# Designing a minibinder for a Bacteroidota SMP-30/gluconolactonase/LRE family protein

The most distinctive feature of this site is a phenylalanine that the target offers to the first helix of the binder, with nonpolar and polar neighbors close by. The target is an SMP-30/gluconolactonase/LRE family protein from Bacteroidota, and the sequence shown may be one domain of it. The binder is a 64-residue minibinder made of short helices joined by loops.

Target sequence: MKKLLFALFLISGTFACSDDDNDMDDIEVEQETYAIPGDTFYPEGIAFHQKSGDFFTGSTTNGDIVRVDAEDGDVTLFASGSQQNRAAATGMKIDPKDRLWVCGGASNTIQVLDIRGMLIKSWNTSTLFGSGFINDCVYDNTHIYFTDSNVQKIYRTNVTLDAPDEMEEWLTFTNSEIPYATGINANGIVNTPDNKYLIMVVSNSGKLYRIDKASKAIQEIALDAPVTAGDGLYLNGNVLYVSRNATNQIFPVTLNNEYTQGTLGAGFGTNLLFNTTLDKAGNYFLVVNGQLNRRVTNNPVLPFTVSRVAIP

Starting binder sequence: MSDEDRALLMPLSAKEFKSFHKKYNEKHGTNLTEEEFFKKFVEFAKKSGIPGVKEAFEEFIEEE

Co-folded model of the target and the binder:
Amino acid sequence: MKKLLFALFLISGTFACSDDDNDMDDIEVEQETYAIPGDTFYPEGIAFHQKSGDFFTGSTTNGDIVRVDAEDGDVTLFASGSQQNRAAATGMKIDPKDRLWVCGGASNTIQVLDIRGMLIKSWNTSTLFGSGFINDCVYDNTHIYFTDSNVQKIYRTNVTLDAPDEMEEWLTFTNSEIPYATGINANGIVNTPDNKYLIMVVSNSGKLYRIDKASKAIQEIALDAPVTAGDGLYLNGNVLYVSRNATNQIFPVTLNNEYTQGTLGAGFGTNLLFNTTLDKAGNYFLVVNGQLNRRVTNNPVLPFTVSRVAIP
Amino acid sequence: MSDEDRALLMPLSAKEFKSFHKKYNEKHGTNLTEEEFFKKFVEFAKKSGIPGVKEAFEEFIEEE
């Protein structure tokens, strides 16, 4: 059910449409905050499903995924982590076939679920390639790519096939290309609109890297200031939005046309709490207040929330 | 401790951190609080070069 106080068609209800091509501006992202149940949930990833107006987020402690109606905040269990052998859920994306791809963090799982929450396929990168930390993912027209925060690799598989293919180690890099240090390294990742590049943040250093998908050439993006603690990313045109978890804010980076240089803008977002990842819903971001800095001491501010944040 | 330092704990469960803390005190004959233990780990981590946090804690406990 949708209700928009300023939208004429909600009042009339008459040609509310089968309207599946709908403009996100008409879908009710109406709550300033969305409560996420569970005293130990500690959410990290998020994916907004345009067709339904719902979003998904997952627990880093037990791998459960909930589905949230962005109009009224109603929450249902979408998929059980324990039933699907997913010990943690981190970054996630909905692909063009309406499947949810879920990173497993320290569990080293990568999973794809259908829109009903049924498991289609599971990979374990520790058994395939060695122990790591699967943090986030992004798809392009043909593949979905996964970052590893502990091991200097990007994994990928085909995203267009009904029956998922083998997982591959697509890129291996070294400290001379993208240095890793103790902590969270590779994190959020995006695909450029021209479909030529991936852009990836390294949380520890606050650096951004452009990766040429055809040549595998790696280039540091020259920034006027680092995006330290950069977690989730969202690219809209030439503006890269970086959720910087330890800052409690989101920062815009304006990139040049070649994605080789960027300018850091002013942080925005109010009342964020160690914000992890984000996705766009209409004219807003939905931002996960993961509070992962409070997970070990288990002193969260409850309930866990997703914030609606106006995009400046 | 800064939120950036506390981000080092992000990959761990509370149970795992408490286990590392206990093991450190047992091995080294110390009575560090969790905060003191974590502060010492942060100093180690800045120098270690070991990317995985769990692996870095394991090395820190075994180092003199």
């Amino acid at each position: 059910m949708k209700k928009l106080l300023f939208a004429l068609f909600l009042i009339s209800g008459t040609f509310a449409c089968s309207d599946d091509d709908n403009d996100m501006d008409d879908i009710e992202v109406e709550q300033e905050t969305y409560a996420i149940p569970g005293d130990t949930f500690y959410p990290e990833g998020i994916a907004f499903h345009q067709k339904s107006g719902d979003f998904f987020t997952g627990s880093t402690t037990n791998g459960d995924i909930v589905r949230v109606d962005a109009e009224d905040g109603d929450v249902t269990l979408f998929a059980s982590g324990s039933q699907q052998n997913r010990a943690a859920a981190t970054g996630m994306k909905i692909d063009p076939k309406d499947r949810l791809w879920v990173c497993g963090g320290a569990s080293n799982t990568i999973q794809v679920l259908d829109i009903r929450g049924m498991l289609i396929k599971s990979w374990n990168t520790s058994t395939l390639f060695g122990s790591g930390f699967i943090n986030d993912c992004v798809y392009d027209n043909t593949h979905i790519y996964f970052t590893d925060s502990n091991v200097q690799k990007i994994y990928r598989t085909n995203v267009t096939l009904d029956a998922p293919d083998e997982m591959e180690e697509w890129l291996t890099f070294t400290n001379s290309e993208i240095p890793y240090a103790t902590g969270i390294n590779a994190n959020g990742i995006v695909n450029t609109p021209d479909n030529k590049y991936l852009i990836m943040v390294v949380s520890n250093s606050g650096k951004l890297y452009r990766i040429d998908k055809a040549s595998k050439a790696i280039q540091e993006i020259a920034l006027d200031a680092p995006v330290t603690a950069g977690d989730g990313l969202y690219l809209n045109g030439n503006v890269l939005y970086v959720s910087r978890n330890a800052t409690n804010q989101i920062f815009p980076v304006t990139l040049n046309n070649e994605y080789t240089q960027g300018t850091l803008g002013a942080g925005f977002g109010t009342n964020l709490l160690f914000n992890t990842t984000l996705d766009k819903a209409g004219n807003y971001f939905l931002v996960v207040n993961g509070q992962l800095n409070r997970r070990v001491t288990n002193n969260p501010v409850l309930p866990f929330t997703v914030s609606r944040v106006a995009i400046p | 401790m800064s939120d950036e330092d506390r981000a080092l704990l992000m990959p761990l469960s509370a149970k795992e951190f408490k286990s590392f803390h206990k093991k450190y005190n047992e091995k080294h004959g110390t009575n560090l609080t969790e905060e003191e233990f974590f502060k010492k780990f942060v100093e180690f981590a800045k120098k270690s070069g070991i990317p995985g946090v769990k692996e870095a804690f394991e090395e820190f406990i075994e180092e003199e």

Every structure and outcome here was computed, and none has been tested in the laboratory.

The phenylalanine is target Phe274. In the starting model, binder Ala7 and Met10, both on helix 1, lay against it. Nearby, binder Asp3 hydrogen-bonded to target Asn293, and the backbone of binder Leu12 hydrogen-bonded to target Arg295. At the other end of the site, the binder loop from Ser48 to Pro51 met target Asn150 and the stretch from Tyr180 to Gly183. Each round below changed the parent, meaning the leading design at that moment.

## Round 1: I50V

The change was I50V, in the loop before helix 4. Predicted binding was essentially unchanged, and the parent stayed as it was. Binder Ile50 met target Thr182 through a backbone hydrogen bond, and Val50 kept it. Both side chains are nonpolar and branched, so the swap probably altered little that mattered here.

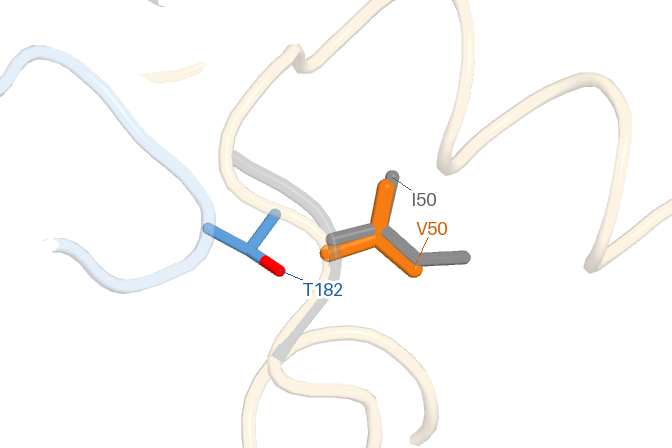
Close-up of I50V, with the old side chain in gray, the new one in orange and target Thr182 in blue. Each close-up shows one of several predicted models, with close polar atoms joined by dashes; some don't hold up in repeat predictions, and the text doesn't count them.

## Round 2: S48D

The change was S48D, in the same binder loop. Predicted binding was weaker, so the parent was kept. Ser48 had hydrogen-bonded to target Thr182, while Asp48 held no lasting contact with the target. Binder Pro51 also lost its contact with target Asn150. A small neutral hydroxyl group seems to suit this spot better than a negative charge.

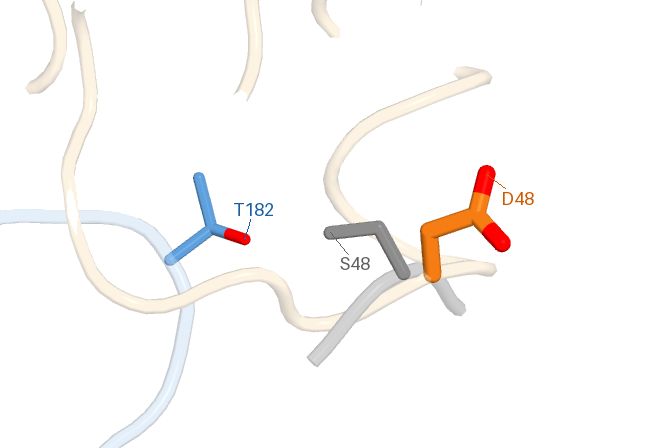
Close-up of S48D beside target Thr182.

## Round 3: L12F

The change was L12F, in the loop after helix 1. The model gave weaker predicted binding, and the parent stood. The backbone hydrogen bond from Leu12 to target Arg295 disappeared, leaving Phe12 with only slight contact with target Arg295 and Val296. The larger aromatic side chain may be too bulky for this position.

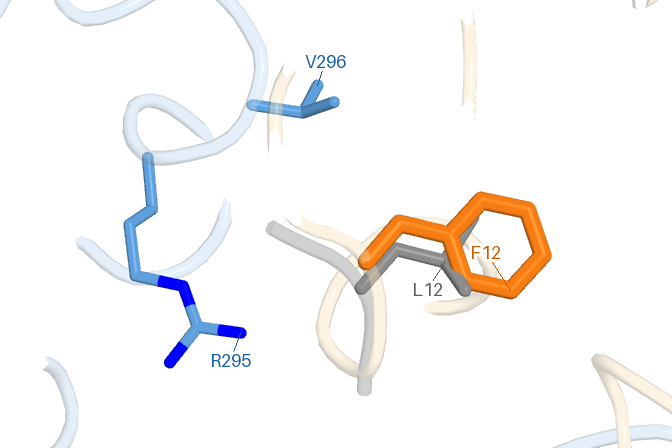
Close-up of L12F near target Arg295 and Val296.

## Round 4: M10F + P51V

Two changes were made together, M10F on helix 1 and P51V in the loop before helix 4. Predicted binding was stronger, and this design became the parent. Met10 had touched target Ile184, Phe274 and Leu292. Phe10 kept Ile184 and Leu292, reached target Thr60 and Phe133, and added a backbone hydrogen bond to Arg295. Val51 kept the contacts of Pro51 with target Asn150 and Tyr180 and its backbone hydrogen bond with Gly183, and added Ala181. Binder Asp3 now touched Phe274, too. An aromatic side chain plausibly suits the nonpolar surroundings of position 10, but the two changes were not separated.

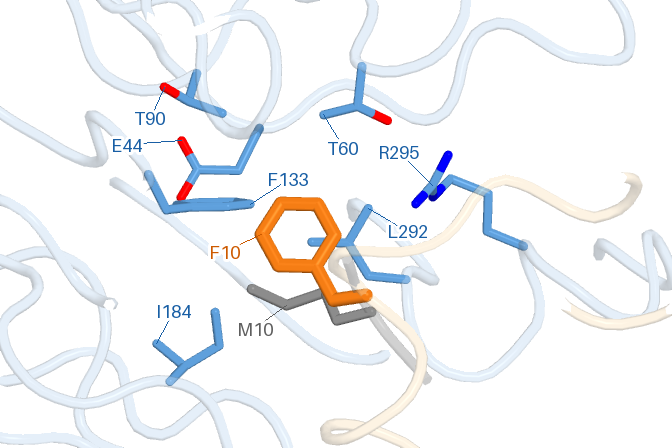
Close-up of M10F among target Glu44, Thr60, Thr90, Phe133, Ile184, Leu292 and Arg295.

## Round 5: A7P + L12A

The changes were A7P on helix 1 and L12A in the loop that follows it. Predicted binding was much weaker, and the parent was retained. Ala7 had made only light contact with target Ile184 and Phe274, and Leu12 had supplied the backbone hydrogen bond to Arg295. The variant could not be placed reliably on the target, so its contacts cannot be compared. Proline commonly disrupts helices, which may have contributed, though L12A was changed at the same time.

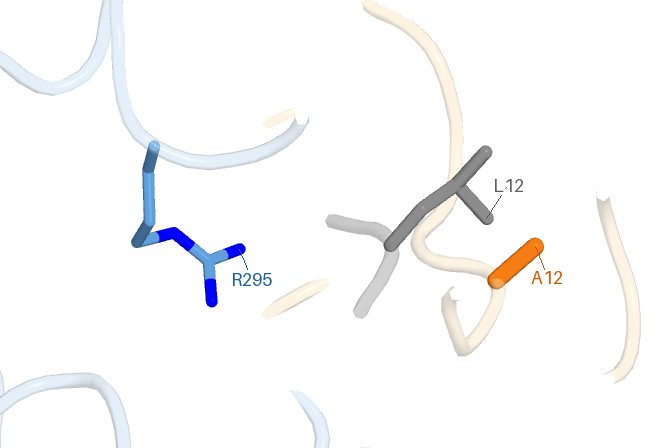
Close-up of L12A near target Arg295, with the variant laid onto the pose of the earlier design.

## Round 6: P11G

The change was P11G, where helix 1 gives way to the loop. It left predicted binding weaker, and the parent did not change. Pro11 had rested against target Phe133 and Ile184; Gly11 only grazed Ala106, Phe133 and Arg295. Binder Phe10 lost Thr60, and the backbone hydrogen bond from binder Gly52 to target Asn150 was gone. Losing a nonpolar side chain beside Phe133 and Ile184 is a likely part of the cost.

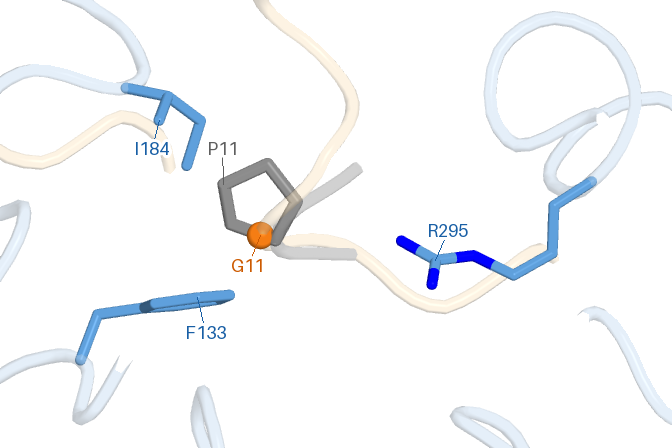
Close-up of P11G near target Phe133, Ile184 and Arg295.

## Round 7: E4L + P11L

The changes were E4L on helix 1 and P11L at the start of the loop. Predicted binding was weaker, and the parent remained in place. Leu4 gained contact with target Ala229, where Glu4 had only brushed Thr228 and Ala246. Leu11 held on to target Phe133 and Ile184 and added Gly183. The visible losses were elsewhere: binder Phe10 gave up Ile184 and its backbone hydrogen bond to Arg295, and binder Leu8 lost Thr182. Those losses may outweigh the new contacts, but the pair does not show which change caused them.

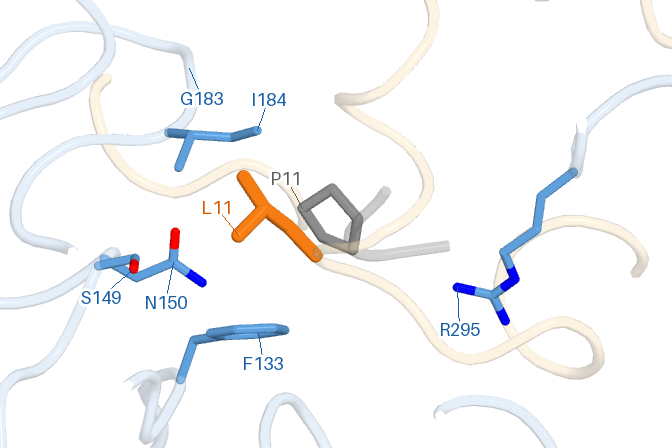
Close-up of P11L near target Phe133, Ser149, Asn150, Gly183, Ile184 and Arg295.

## Round 8: A7H

The change was A7H, on helix 1. Predicted binding was stronger, and the variant became the parent. Ala7 had only skimmed target Ile184 and Phe274, whereas His7 sat firmly against both. Binder Phe10 also gained contact with target Glu44. The larger aromatic ring of histidine probably fills space beside Phe274 that alanine left open.

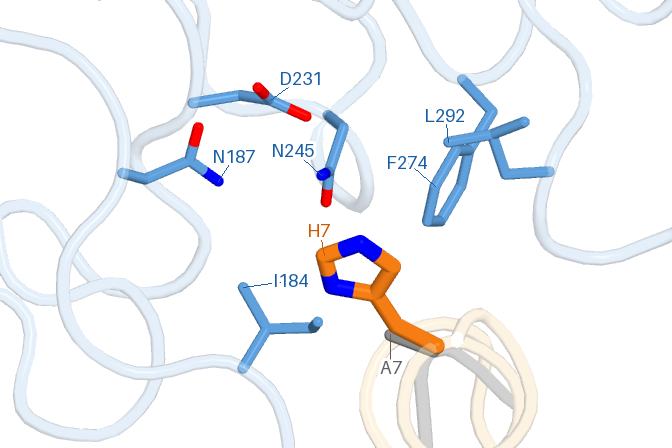
Close-up of A7H among target Ile184, Asn187, Asp231, Asn245, Phe274 and Leu292.

## Round 9: L12V + V51I

The changes were L12V and V51I, in two separate binder loops. Together they gave weaker predicted binding, so the parent carried on. Val12 kept the backbone hydrogen bond to target Arg295. Ile51 kept Asn150, Tyr180 and the backbone hydrogen bond with Gly183, but lost Ala181. That one lost contact is a thin explanation, and the result cannot be assigned to either change.

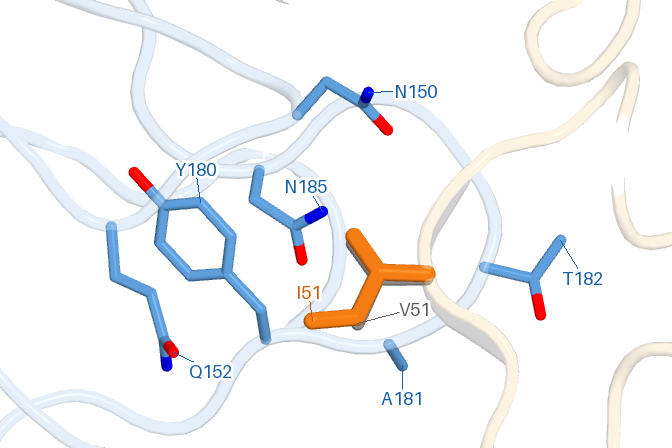
Close-up of V51I near target Asn150, Gln152, Tyr180, Ala181, Thr182 and Asn185.

## Round 10: R6A + G49K

The changes were R6A on helix 1 and G49K in the loop before helix 4. Predicted binding was stronger, and this became the new parent. Arg6 had touched target Asn293; Ala6 touched both Asn293 and Phe274. Neither Gly49 nor Lys49 made a lasting contact. Binder His7 gained Gly183 and a side-chain hydrogen bond to the backbone of Ile184, but lost Phe274, while binder Phe10 lost Glu44 and Thr60. A small nonpolar side chain may suit the ground beside Phe274 better than a long charged one, although the part played by G49K is unknown.

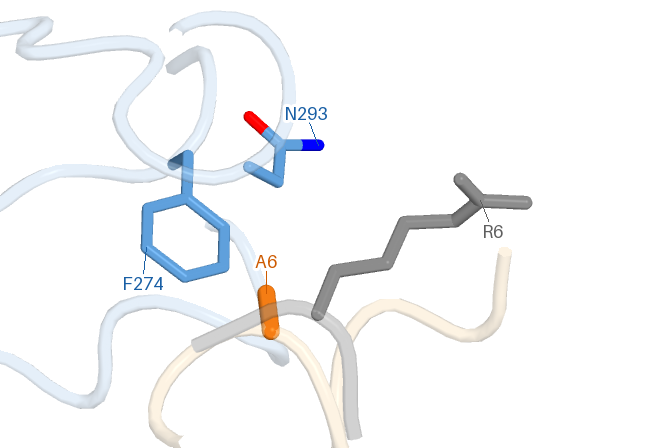
Close-up of R6A near target Phe274 and Asn293.

## Round 11: P11G + A45S

The changes were P11G, now in a different parent, and A45S on helix 3. Predicted binding came out about level, and the parent was not replaced. Gly11 again made only faint contact with target Ala106, Phe133 and Arg295, and Ser45 touched Thr182 just as Ala45 had. Backbone hydrogen bonds from binder Phe10 and Leu12 to Arg295, and from binder Gly52 to Asn150, were lost. These contacts do not explain why the result held level.

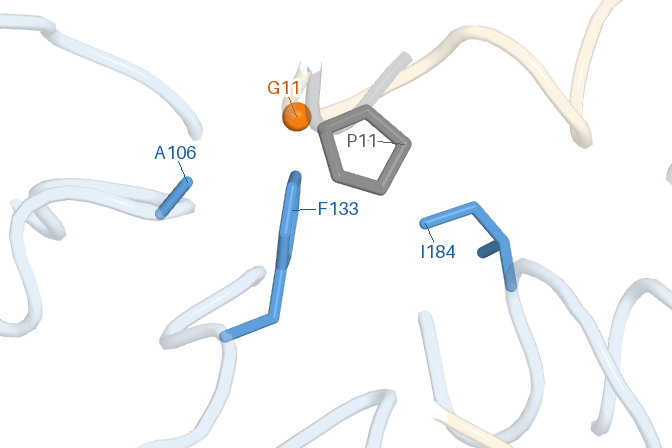
Close-up of P11G near target Ala106, Phe133 and Ile184.

## Round 12: S13T + G52D

The changes were S13T, in the loop before helix 2, and G52D, just before helix 4. Predicted binding was stronger, and the variant became the parent. Thr13 touched target Val296 as lightly as Ser13 had. Asp52 kept the backbone hydrogen bond of Gly52 to target Asn150 and brought its side chain against the same residue. A polar side chain probably suits polar Asn150, though S13T may also have contributed.

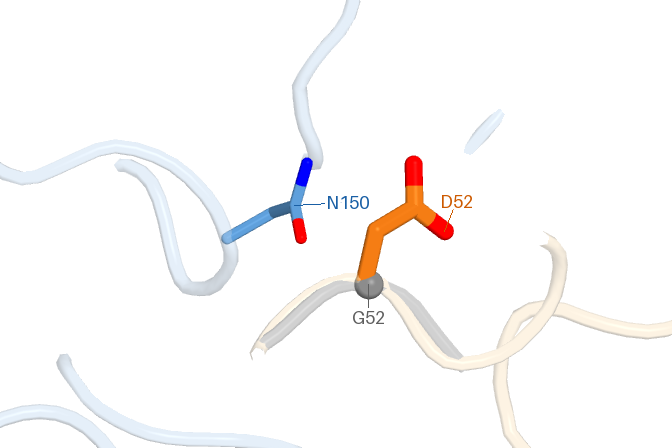
Close-up of G52D beside target Asn150.

## Round 13: D3I + A6T

The changes were D3I and A6T, both on helix 1. Predicted binding was much weaker, and the parent was unchanged. Asp3 had touched target Ala246 and Phe274 and hydrogen-bonded to Asn293; Ile3 touched Ala246 and Thr247 instead. Thr6 lost Asn293 and kept only a light contact with Phe274. Binder His7 lost Gly183 and Ile184, including its hydrogen bond. Isoleucine cannot replace the side-chain hydrogen bond of aspartate, a likely part of the loss, but the changes were not tested apart.

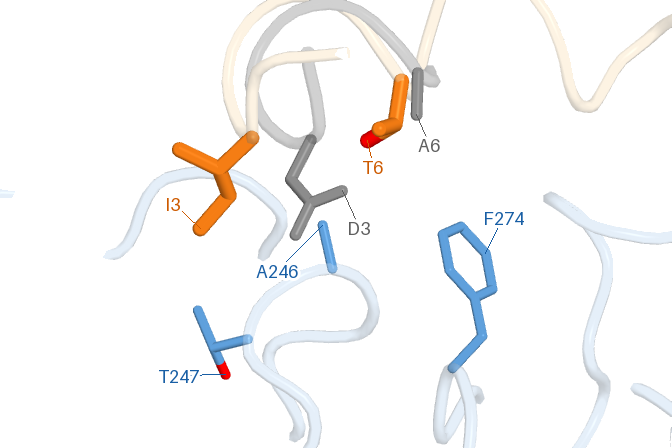
Close-up of D3I and A6T near target Ala246, Thr247 and Phe274, with the old binder laid onto the new pose.

## Round 14: L8F + F17A

The changes were L8F on helix 1 and F17A on helix 2. Predicted binding was much weaker, and the parent held. Phe8 still touched target Thr182, but Ala17 only skimmed Val296, which Phe17 had covered. Binder His7 gained a hydrogen bond to Asn204 but lost Gly183 and its hydrogen bond to the backbone of Ile184, and binder Asp3 lost Phe274. Less nonpolar cover over Val296 may have contributed; the pair leaves the cause open.

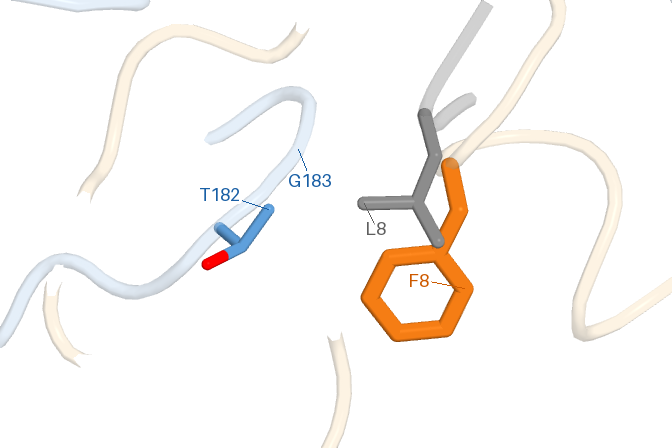
Close-up of L8F near target Thr182 and Gly183.

## The leading design

The overall best was the parent set in Round 12, which carried M10F, P51V, A7H, R6A, G49K, S13T and G52D. Its predicted binding was far stronger than that of the starting design, and its modelled interface was confident. Whether it binds in reality is unknown.

Final binder sequence: MSDEDAHLLFPLTAKEFKSFHKKYNEKHGTNLTEEEFFKKFVEFAKKSKIVDVKEAFEEFIEEE

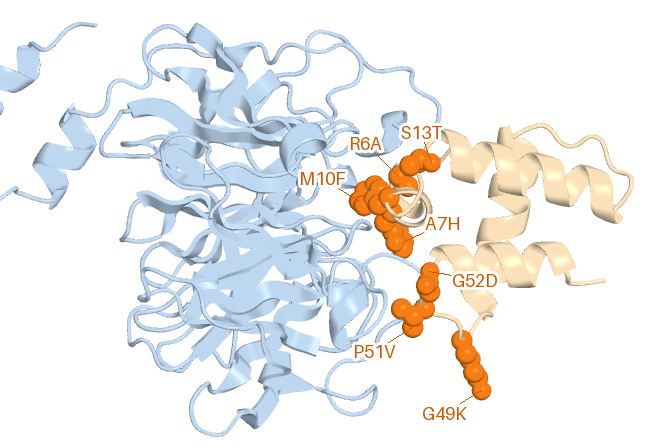
The whole final complex, with the target in pale blue, the binder in pale orange and the side chains that differ from the start as orange spheres.

## What this target wants from a binder

The predictions favor a first helix that meets target Phe274, Ile184 and Asn293 with a different kind of side chain at each position. Binder position 3 is best left as aspartate, which hydrogen-bonds to Asn293. Position 6 favors small, nonpolar alanine, and position 7 favors histidine, the clearest lesson here because A7H was tried alone. Phenylalanine looks suitable at position 10, though it arrived with P51V.

In the loop after helix 1, leucine remains the best-supported choice at position 12, and phenylalanine there was unfavorable on its own. Proline is the safer choice at position 11: glycine weakened predicted binding in one parent, yet came out level in another alongside A45S. On helix 2, Phe17 is worth keeping against target Val296.

In the loop before helix 4, the predictions favor serine at position 48, valine at 51 and aspartate at 52, the last two with some doubt because each came with another change. Position 50 accepted either isoleucine or valine.

The things to avoid are a negative charge at position 48, a bulky aromatic at position 12 and, more tentatively, proline within helix 1 or the loss of Asp3. New contacts alone are a poor guide, since E4L + P11L gained several and still had weaker predicted binding.